# Side-chain replacements in a minibinder against RPN8/RPN11

The target was a Halanaerobium protein annotated as proteasome lid subunit RPN8/RPN11, and the sequence used may represent one domain of it. The binder was an 83-residue helical minibinder.

Target sequence: MAKLILKKEDYQKILEYSLQHKPVEACGIIAGIIDEDAGKYFSTKIYLMENIKNSPEHYLMEPEEQFDVFNDMRENELDFISVFHSHPHSPARPSQEDIEMANYKEAIYLIISLQQEQEDFRAYFIQDEQSEEIEVEVEI

Starting binder sequence: NLAEFRADLRELEILLGLSPSPEQAEVIYELWMGQMERKYATASPEDRELMEEVIEEGEELYAEVMAAFAGLTPAQRARRERR

Predicted complex (target, then binder):
């Protein structure tokens, strides 16, 4: 069973960035270390990225910024793990649009819902118009 | 070396896979190709031969991605373009 393991500080960075962007969707990339034998994905670095749609219902990362982030990951010997985005006013479930945009089956798609007072972090693999939820754990 | 150029190809694969539209994929491919051309310009003859193989594989990958976009229904394209 696959599990996304977030450092406490990385969880807080994502949450704070997502809250700051309300009512607009926040987005970014998680890099880190993959233990394929254990099915565990450990966050190491969070790339907080601009949502060029500037929309409460859609996100899009700028391609030159994405390219720069991937170069930085290689310089730091980190693996690409996840794309995250926030849902300011909807549940932590992928929309039909989220499912259709998810063109890379090995990426973890982390969705942060701010619909309720208590935030909700949920993660998915998405392939062939279907999603599979995986466990999210925050290190203490 | 070969490991470095394979990492370049994997980077293209991921970035193209994250691209929601053919327009975004084209920008990604152009950036990647520019990076490969800069590396090629200063590479040894041995490295150039390896890079040529990787560049060809990258071109094939890009063509496969663009063909997949061409197969989308109008409704699917419209939803992706709202992003």
């Amino acid at each position: 069973m696959a599990k996304l393991i977030l450092k406490k500080e990385d969880y807080q960075k994502i949450l704070e960035y997502s809250l700051q962007h309300k009512p607009v969707e926040a987005c970014g990339i998680i890099a880190g270390i993959i233990d394929e034998d254990a099915g565990k994905y450990f966050s190491t670095k969070i790339y907080l990225m601009e949502n060029i749609k500037n929309s409460p219902e859609h996100y899009l990362m700028e391609p030159e910024e994405q390219f720069d982030v991937f170069n930085d990951m290689r310089e730091n010997e980190l693996d690409f793990i996840s794309v995250f985005h926030s849902h300011p006013h909807s549940p932590a479930r992928p929309s039909q649009e989220d499912i259709e945009m998810a063109n890379y089956k090995e990426a973890i798609y982390l969705i942060i819902s701010l619909q309720q007072e208590q935030e909700d972090f949920r993660a998915y693999f998405i392939q062939d118009e279907q999603s599979e939820e995986i466990e999210v754990e925050v290190e203490i | 070396n070969l490991a470095e150029f394979r990492a370049d190809l994997r980077e293209l694969e991921i970035l193209l896979g994250l691209s929601p539209s053919p327009e975004q994929a084209e920008v990604i491919y152009e950036l990647w190709m520019g990076q490969m051309e800069r590396k090629y310009a200063t590479a040894s003859p041995e490295d150039r031969e390896l890079m040529e193989e990787v560049i060809e594989e990258g071109e094939e990958l890009y063509a496969e991605v663009m063909a997949a976009f061409a197969g989308l229904t109008p409704a699917q394209r419209a939803r992706r373009e709202r992003r």

The site on the target comprised a helical face bearing Pro63, Glu64, Phe67, Phe70 and Arg74, the strand residues Phe80 and Val83, and a flank that included Lys53, Glu100, Tyr104 and Glu106. All structures and binding effects here were predicted by a model, and experiments might show otherwise.

Each mutant was compared with the reference, the best design up to that point, which was initially the starting binder. Replaced residues always belong to the binder, and their contact partners to the target.

## Helices 1 and 2 along the aromatic face

The first mutant changed glutamate 11 to glutamine, leucine 18 to valine and arginine 82 to leucine. Glu11 had rested on Phe70 and formed a salt bridge with Arg74, Leu18 had contacted Phe70, Phe80 and Val83, and Arg82 had made a backbone hydrogen bond to Lys53. Predicted binding was weaker. Gln11 hydrogen-bonded to Asn71 and Arg74, Val18 only grazed its surroundings, and Leu82 had no stable partner. The shorter valine may have underfilled its hydrophobic site, although the three effects could not be separated.

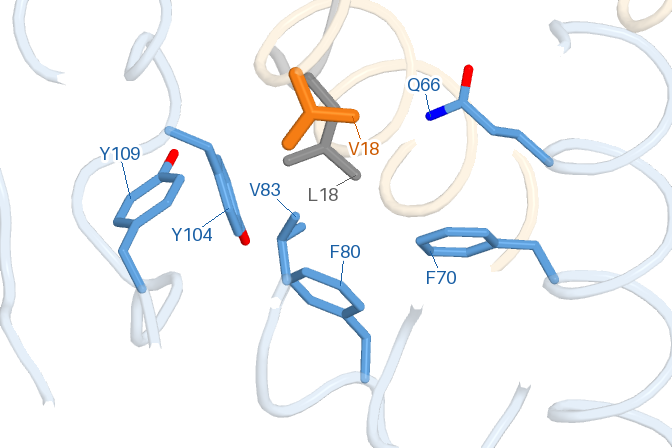
Leucine 18 to valine near target Phe70, Phe80 and Val83, with the old side chain in gray, the new one in orange and target residues in blue. Throughout, dashed lines are the polar contacts of just the one model drawn; the text goes by what most predictions agree on, which may be fewer bonds.

Another mutant combined glutamate 11 to phenylalanine, valine 27 to phenylalanine and leucine 31 to histidine. The original residues had touched Phe70 and Arg74, Pro63, and Glu64 and Phe67, respectively. Predicted affinity decreased sharply. Phe11 lay against Phe70 and Arg74 without a salt bridge, Phe27 reached Pro63 and Glu64, and His31 retained only Phe67. The binder's Leu18 also lost Phe70, suggesting that the three rings together disturbed the seating of the helices.

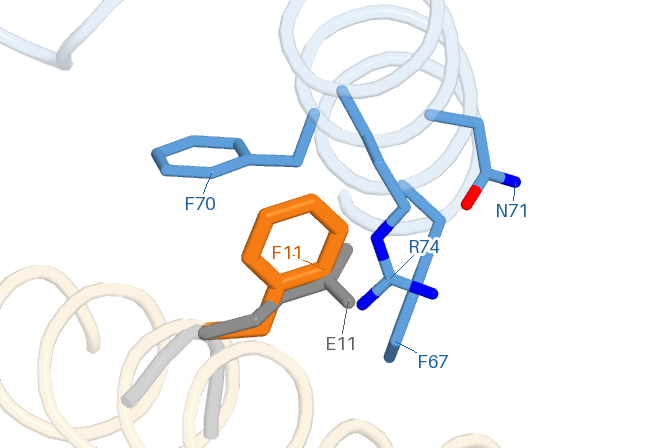
Glutamate 11 to phenylalanine beside target Phe67, Phe70, Asn71 and Arg74.

Leucine 18 to methionine was tested with isoleucine 28 to valine and glutamine 76 to tyrosine. Leu18 had occupied the hydrophobic site, Ile28 had touched Pro63, and Gln76 had no regular partner. This mutant had weaker predicted binding. Met18 preserved leucine's contacts, Val28 shifted to Phe67, and Tyr76 stayed clear of the target. Hydrogen bonds to Asn71 and Asn103 disappeared elsewhere, but the contacts identified no single cause.

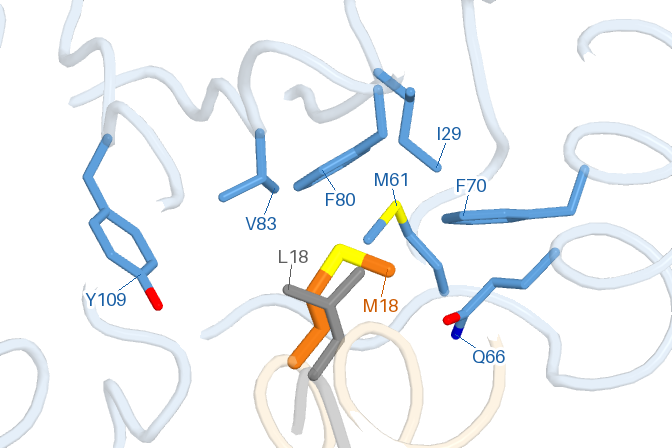
Leucine 18 to methionine among target Met61, Gln66, Phe70, Phe80 and Val83.

## The connecting loop and the C-terminal region

Proline 20 to phenylalanine, leucine 31 to lysine and arginine 79 to threonine were introduced together. Pro20 had sat against Leu60 and Met101, Leu31 against Glu64 and Phe67, and Arg79 had paired with Glu100. Predicted affinity decreased. Phe20 contacted Tyr59 and Leu60, Lys31 added a salt bridge to Glu64, and Thr79 touched Glu97. The new charge pair may not have compensated for losing the one with Glu100 and the rigidity that proline gives a loop.

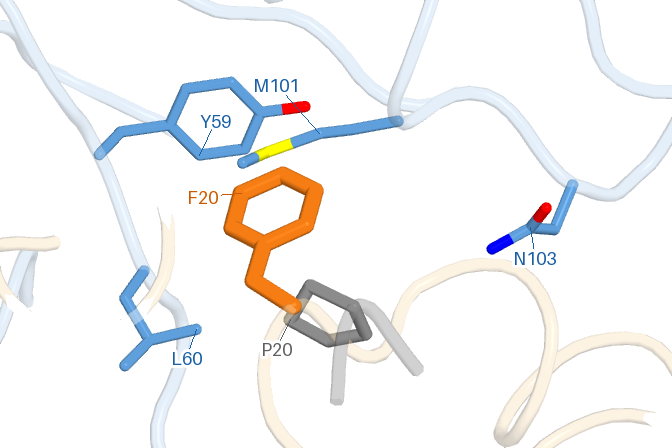
Proline 20 to phenylalanine near target Tyr59, Leu60, Met101 and Asn103.

A single replacement, arginine 83 to tyrosine, altered the terminal residue, which had lain against Tyr59, Glu97 and Met101. Predicted binding was essentially unchanged. Tyr83 contacted Lys53, His58 and Met101 and hydrogen-bonded to His58. The chain end apparently could trade one set of surface contacts for another, and the reference kept arginine.

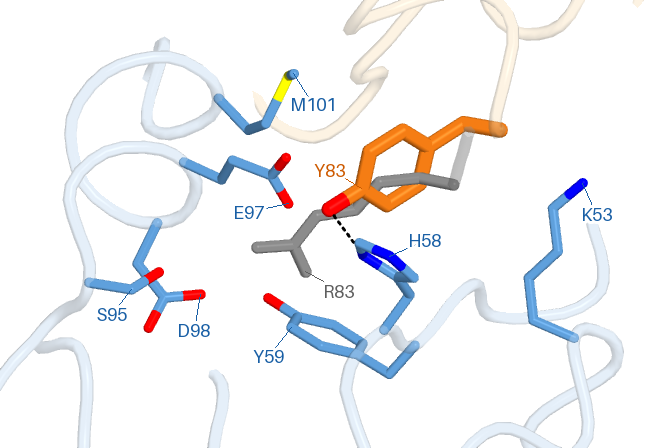
Arginine 83 to tyrosine near target Lys53, His58, Tyr59, Glu97 and Met101.

## Helix 1 between Arg74 and Tyr104

Leucine 18 to aspartate placed an acid where the side chain had met Phe70, Phe80 and Val83. A large decrease in predicted affinity followed. Asp18 touched only Tyr104, and the binder's Gly17 and Ser19 lost their hydrogen bonds to Tyr104 and Asn103. A carboxylate is costly to remove from water, and this nonpolar site probably offered nothing in return.

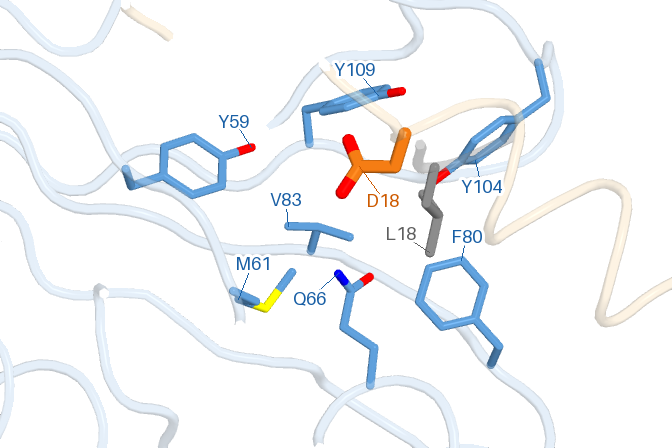
Leucine 18 to aspartate near target Phe80, Val83, Tyr104 and Tyr109.

Glutamate 11 to valine replaced the residue that had contacted Phe70 and paired with Arg74. Predicted affinity stayed about level, and the replacement was not retained. Val11 lay against both Phe67 and Phe70, so added nonpolar contact may have offset the missing charge pair. That salt bridge therefore appeared dispensable.

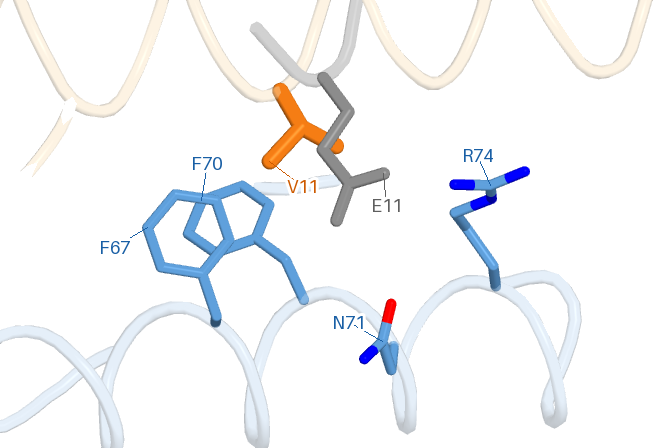
Glutamate 11 to valine beside target Phe67, Phe70, Asn71 and Arg74.

The next mutant carried isoleucine 14 to valine, leucine 18 to isoleucine and arginine 82 to glutamine. Ile14 had touched Phe70, Phe80 and Tyr104, Leu18 its usual hydrophobic partners, and Arg82 the target's Lys53. Predicted binding was comparable, leaving the reference in place. Val14 kept the same partners, Ile18 contacted Val83 and Tyr104, and Gln82 made no lasting contact. Conservative aliphatic replacements thus seemed tolerable in this combination, even with position 18 drawn away from the phenylalanines.

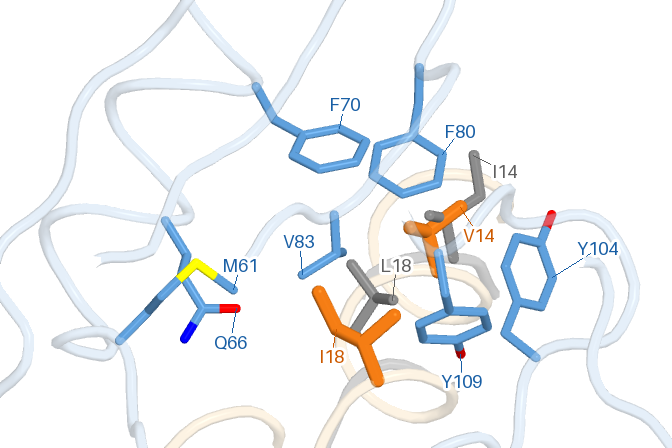
Leucine 18 to isoleucine and isoleucine 14 to valine near target Phe70, Phe80, Val83 and Tyr104.

Leucine 18 to glutamate again changed the residue facing Phe70, Phe80 and Val83. Predicted binding was far weaker. The model could not place this binder reliably, so no new contacts could be assigned. Together with the aspartate mutant, this suggested that the site disfavored negative charge at either side-chain length.

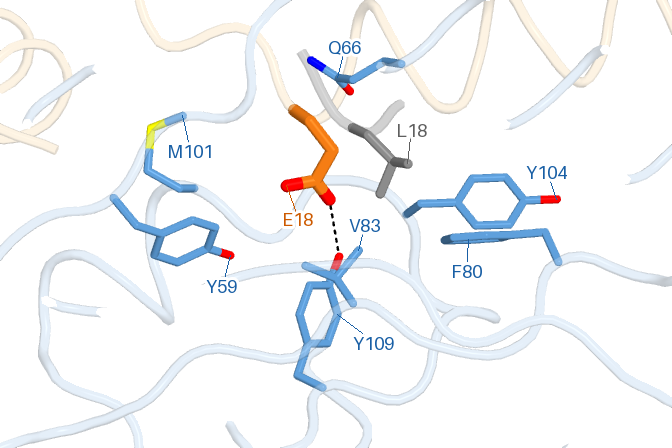
Leucine 18 to glutamate near target Gln66, Phe80, Val83 and Tyr104.

Glycine 17 to alanine added a methyl group to a residue that had shared a backbone hydrogen bond with Tyr104. Predicted affinity increased, and this mutant became the reference. Ala17 rested against Tyr104, although the binder's Ser19 lost its hydrogen bond to Asn103. A small side chain probably filled space beside the tyrosine, and replacing flexible glycine may also have steadied the end of helix 1.

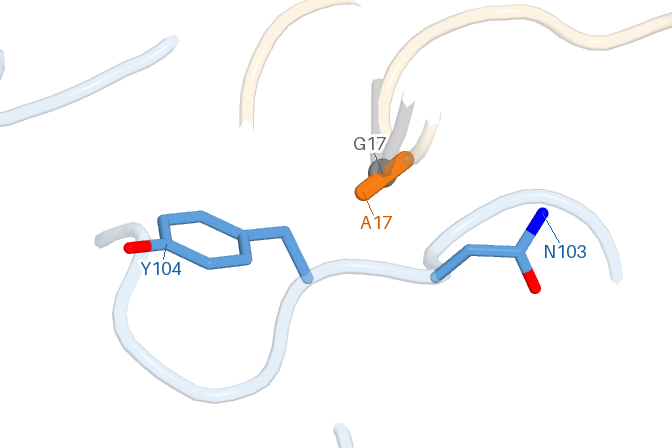
Glycine 17 to alanine beside target Asn103 and Tyr104.

## Helix 2 and positions around it

In the Ala17 reference, glutamine 35 to arginine changed a residue that had touched Phe67 and hydrogen-bonded to Asn71. Predicted binding showed little difference, and glutamine was kept. Arg35 maintained the Phe67 contact but lost the hydrogen bond and approached the like-charged Arg74. Water may have screened the repulsion at this edge.

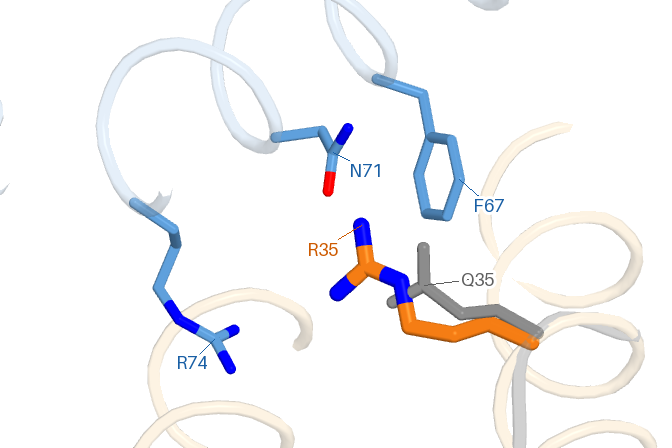
Glutamine 35 to arginine near target Phe67, Asn71 and Arg74.

Leucine 18 to tyrosine, tryptophan 32 to proline and arginine 79 to phenylalanine formed one mutant. Leu18 had filled the hydrophobic site, Trp32 had lain against Phe67, and Arg79 had paired with Glu100. Predicted affinity decreased greatly, and no dependable binding arrangement emerged. Tyrosine may have crowded the site, proline may have broken helix 2, and phenylalanine could not form a salt bridge, but their shares were unresolved.

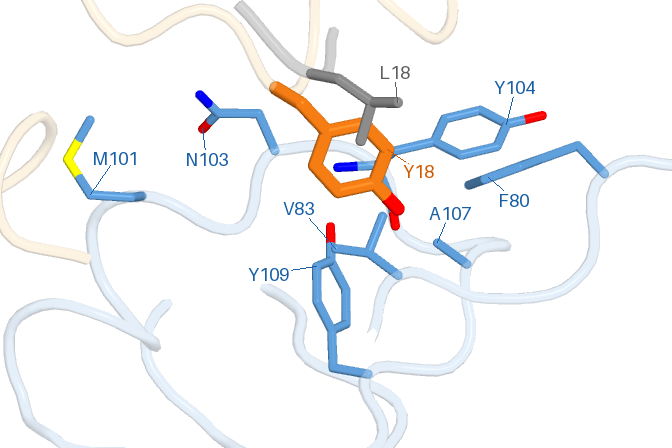
Leucine 18 to tyrosine, overlaid on the earlier design's pose, near target Phe80, Val83, Tyr104 and Tyr109.

Arginine 48 to glutamine altered a helix 3 residue with no persistent target contact. Predicted affinity was effectively the same. Gln48 also had no partner, as expected for a position away from the interface, and it was not carried forward.

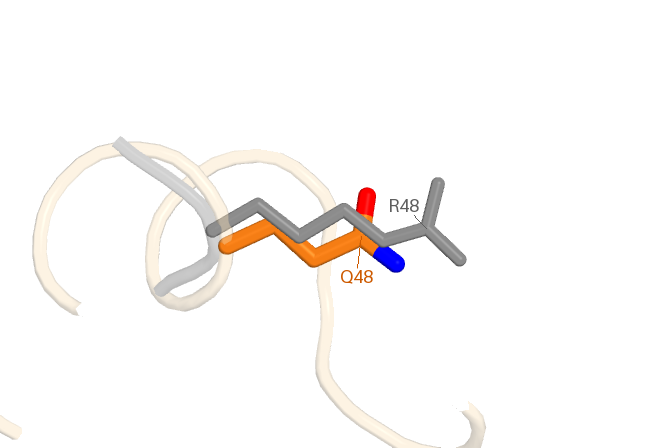
Arginine 48 to glutamine, with no target residue near enough to be drawn.

Valine 27 to phenylalanine and leucine 31 to phenylalanine were combined with arginine 79 to serine. Val27 had touched Pro63, Leu31 had touched Glu64 and Phe67, and Arg79 had engaged Glu100. The mutant's predicted binding was much weaker. Both rings kept their predecessors' partners, but Ser79 had none, and the binder's Pro20 and Gln24 lost Leu60 and Pro63. The added bulk may have pushed the start of helix 2 away, with the missing salt bridge another possible cost.

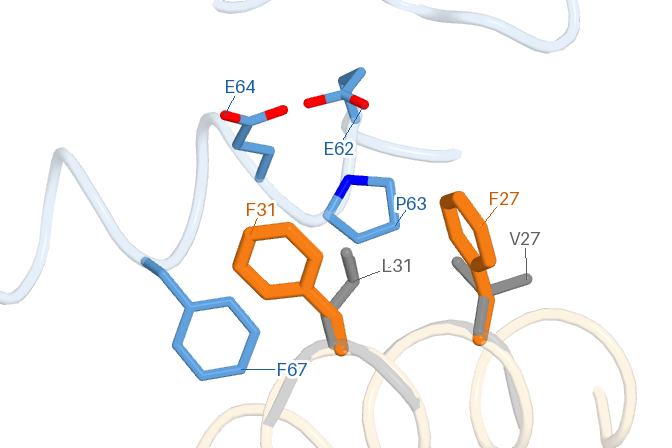
Leucine 31 to phenylalanine and valine 27 to phenylalanine near target Pro63, Glu64 and Phe67, with the old binder overlaid on the new pose.

## The margins of the interface

Alanine 17 to serine added a hydroxyl to the side chain resting on Tyr104. Predicted binding held roughly steady, so alanine remained. Ser17 made the same contact, suggesting that a small side chain mattered more here than its polarity.

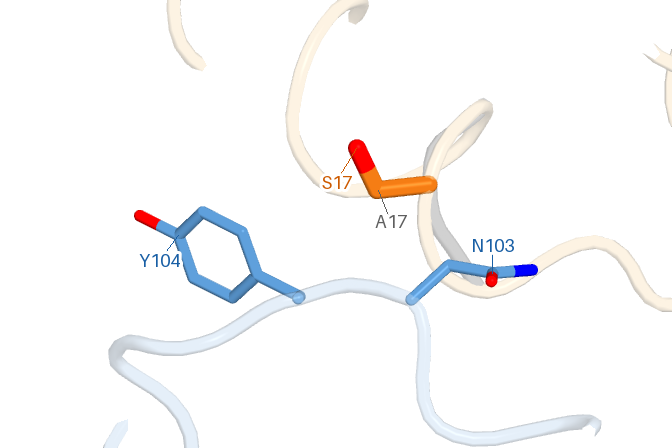
Alanine 17 to serine beside target Asn103 and Tyr104.

Arginine 10 to lysine, glutamate 11 to aspartate and serine 21 to leucine were made together. In the reference, Arg10 had paired with Glu106, Glu11 had contacted Phe70 and paired with Arg74, and Ser21 had no regular partner. Predicted binding was stronger, and all three replacements entered the reference. Lys10 kept its salt bridge and added a hydrogen bond to Tyr104. Asp11 kept its salt bridge while lying against both Phe70 and Arg74, and Leu21 remained off the target. The shorter charged side chains may have fitted more closely, but no mutant isolated any of these replacements.

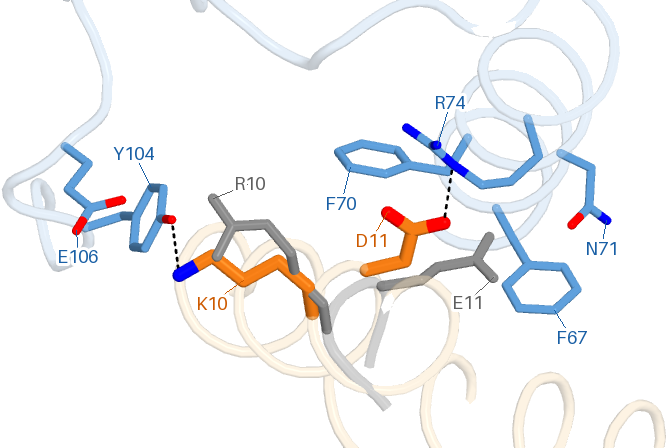
Glutamate 11 to aspartate and arginine 10 to lysine near target Phe70, Arg74, Tyr104 and Glu106.

Glutamine 24 to asparagine shortened a side chain that had touched Pro63. There was no appreciable change in predicted affinity, and the reference stood. Asn24 only brushed Leu60 and Pro63, implying that the original contact contributed little.

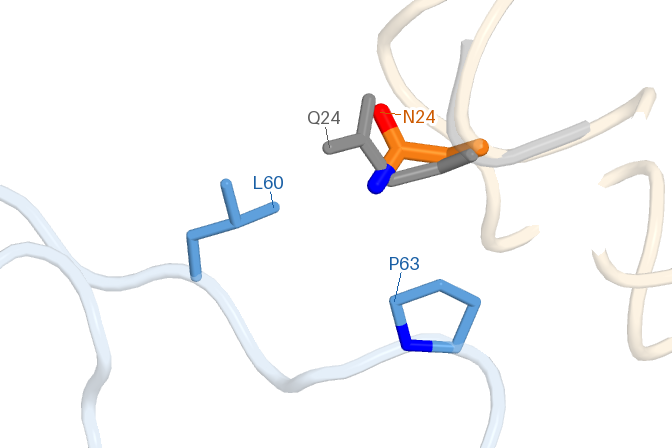
Glutamine 24 to asparagine near target Leu60 and Pro63.

Leucine 31 to histidine was combined with arginine 79 to tyrosine and arginine 82 to lysine. Leu31 had contacted Glu64 and Phe67, Arg79 had paired with Glu100, and Arg82 had skimmed Lys53, His58 and Glu97. Predicted affinity decreased. His31 kept both partners, Tyr79 touched Glu97 instead of Glu100, and Lys82 only grazed Lys53. A more polar residue against Phe67 and the lost salt bridge were both plausible causes.

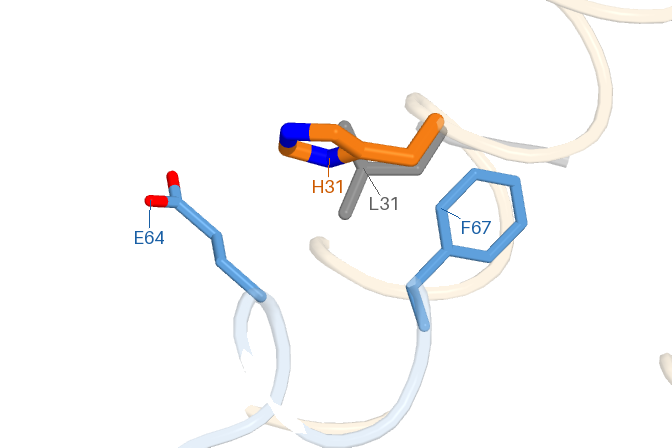
Leucine 31 to histidine beside target Glu64 and Phe67.

## The interface as a whole

The best design carried arginine 10 to lysine, glutamate 11 to aspartate, glycine 17 to alanine and serine 21 to leucine. Its predicted binding was far stronger than that of the starting binder, and its interface was modelled with confidence.

Final binder sequence: NLAEFRADLKDLEILLALSPLPEQAEVIYELWMGQMERKYATASPEDRELMEEVIEEGEELYAEVMAAFAGLTPAQRARRERR

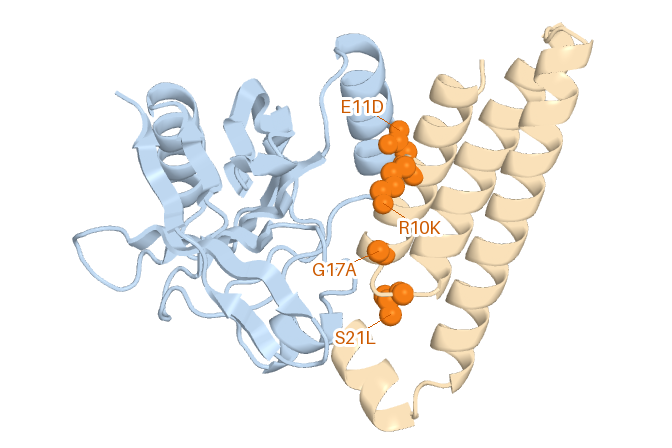
The whole final complex, with the target in pale blue, the binder in pale orange and side chains that differ from the start as orange spheres.

The predictions favored an aliphatic core, with binder Ile14, Leu15 and Leu18 covering target Phe67, Phe70, Phe80 and Val83. Position 18 was best left as leucine, although isoleucine was tolerated in one combination. Position 17 favored a small side chain against Tyr104, with alanine preferred to glycine and serine about equal to alanine.

On helix 2, the favored design kept Val27, Ile28, Leu31 and Trp32 along target Pro63, Glu64 and Phe67. Around this core, binder Lys10, Asp11 and Arg79 complemented target Glu106, Arg74 and Glu100, though valine could stand in for glutamate at position 11. Binder positions 24, 35, 48 and 83 each accepted the one replacement tried.

The predictions argued most clearly against an acid at position 18. They also disfavored mutants with phenylalanine at 27, proline at 32, or replacements of Leu31 or Arg79, but those changes were only ever tested in combination.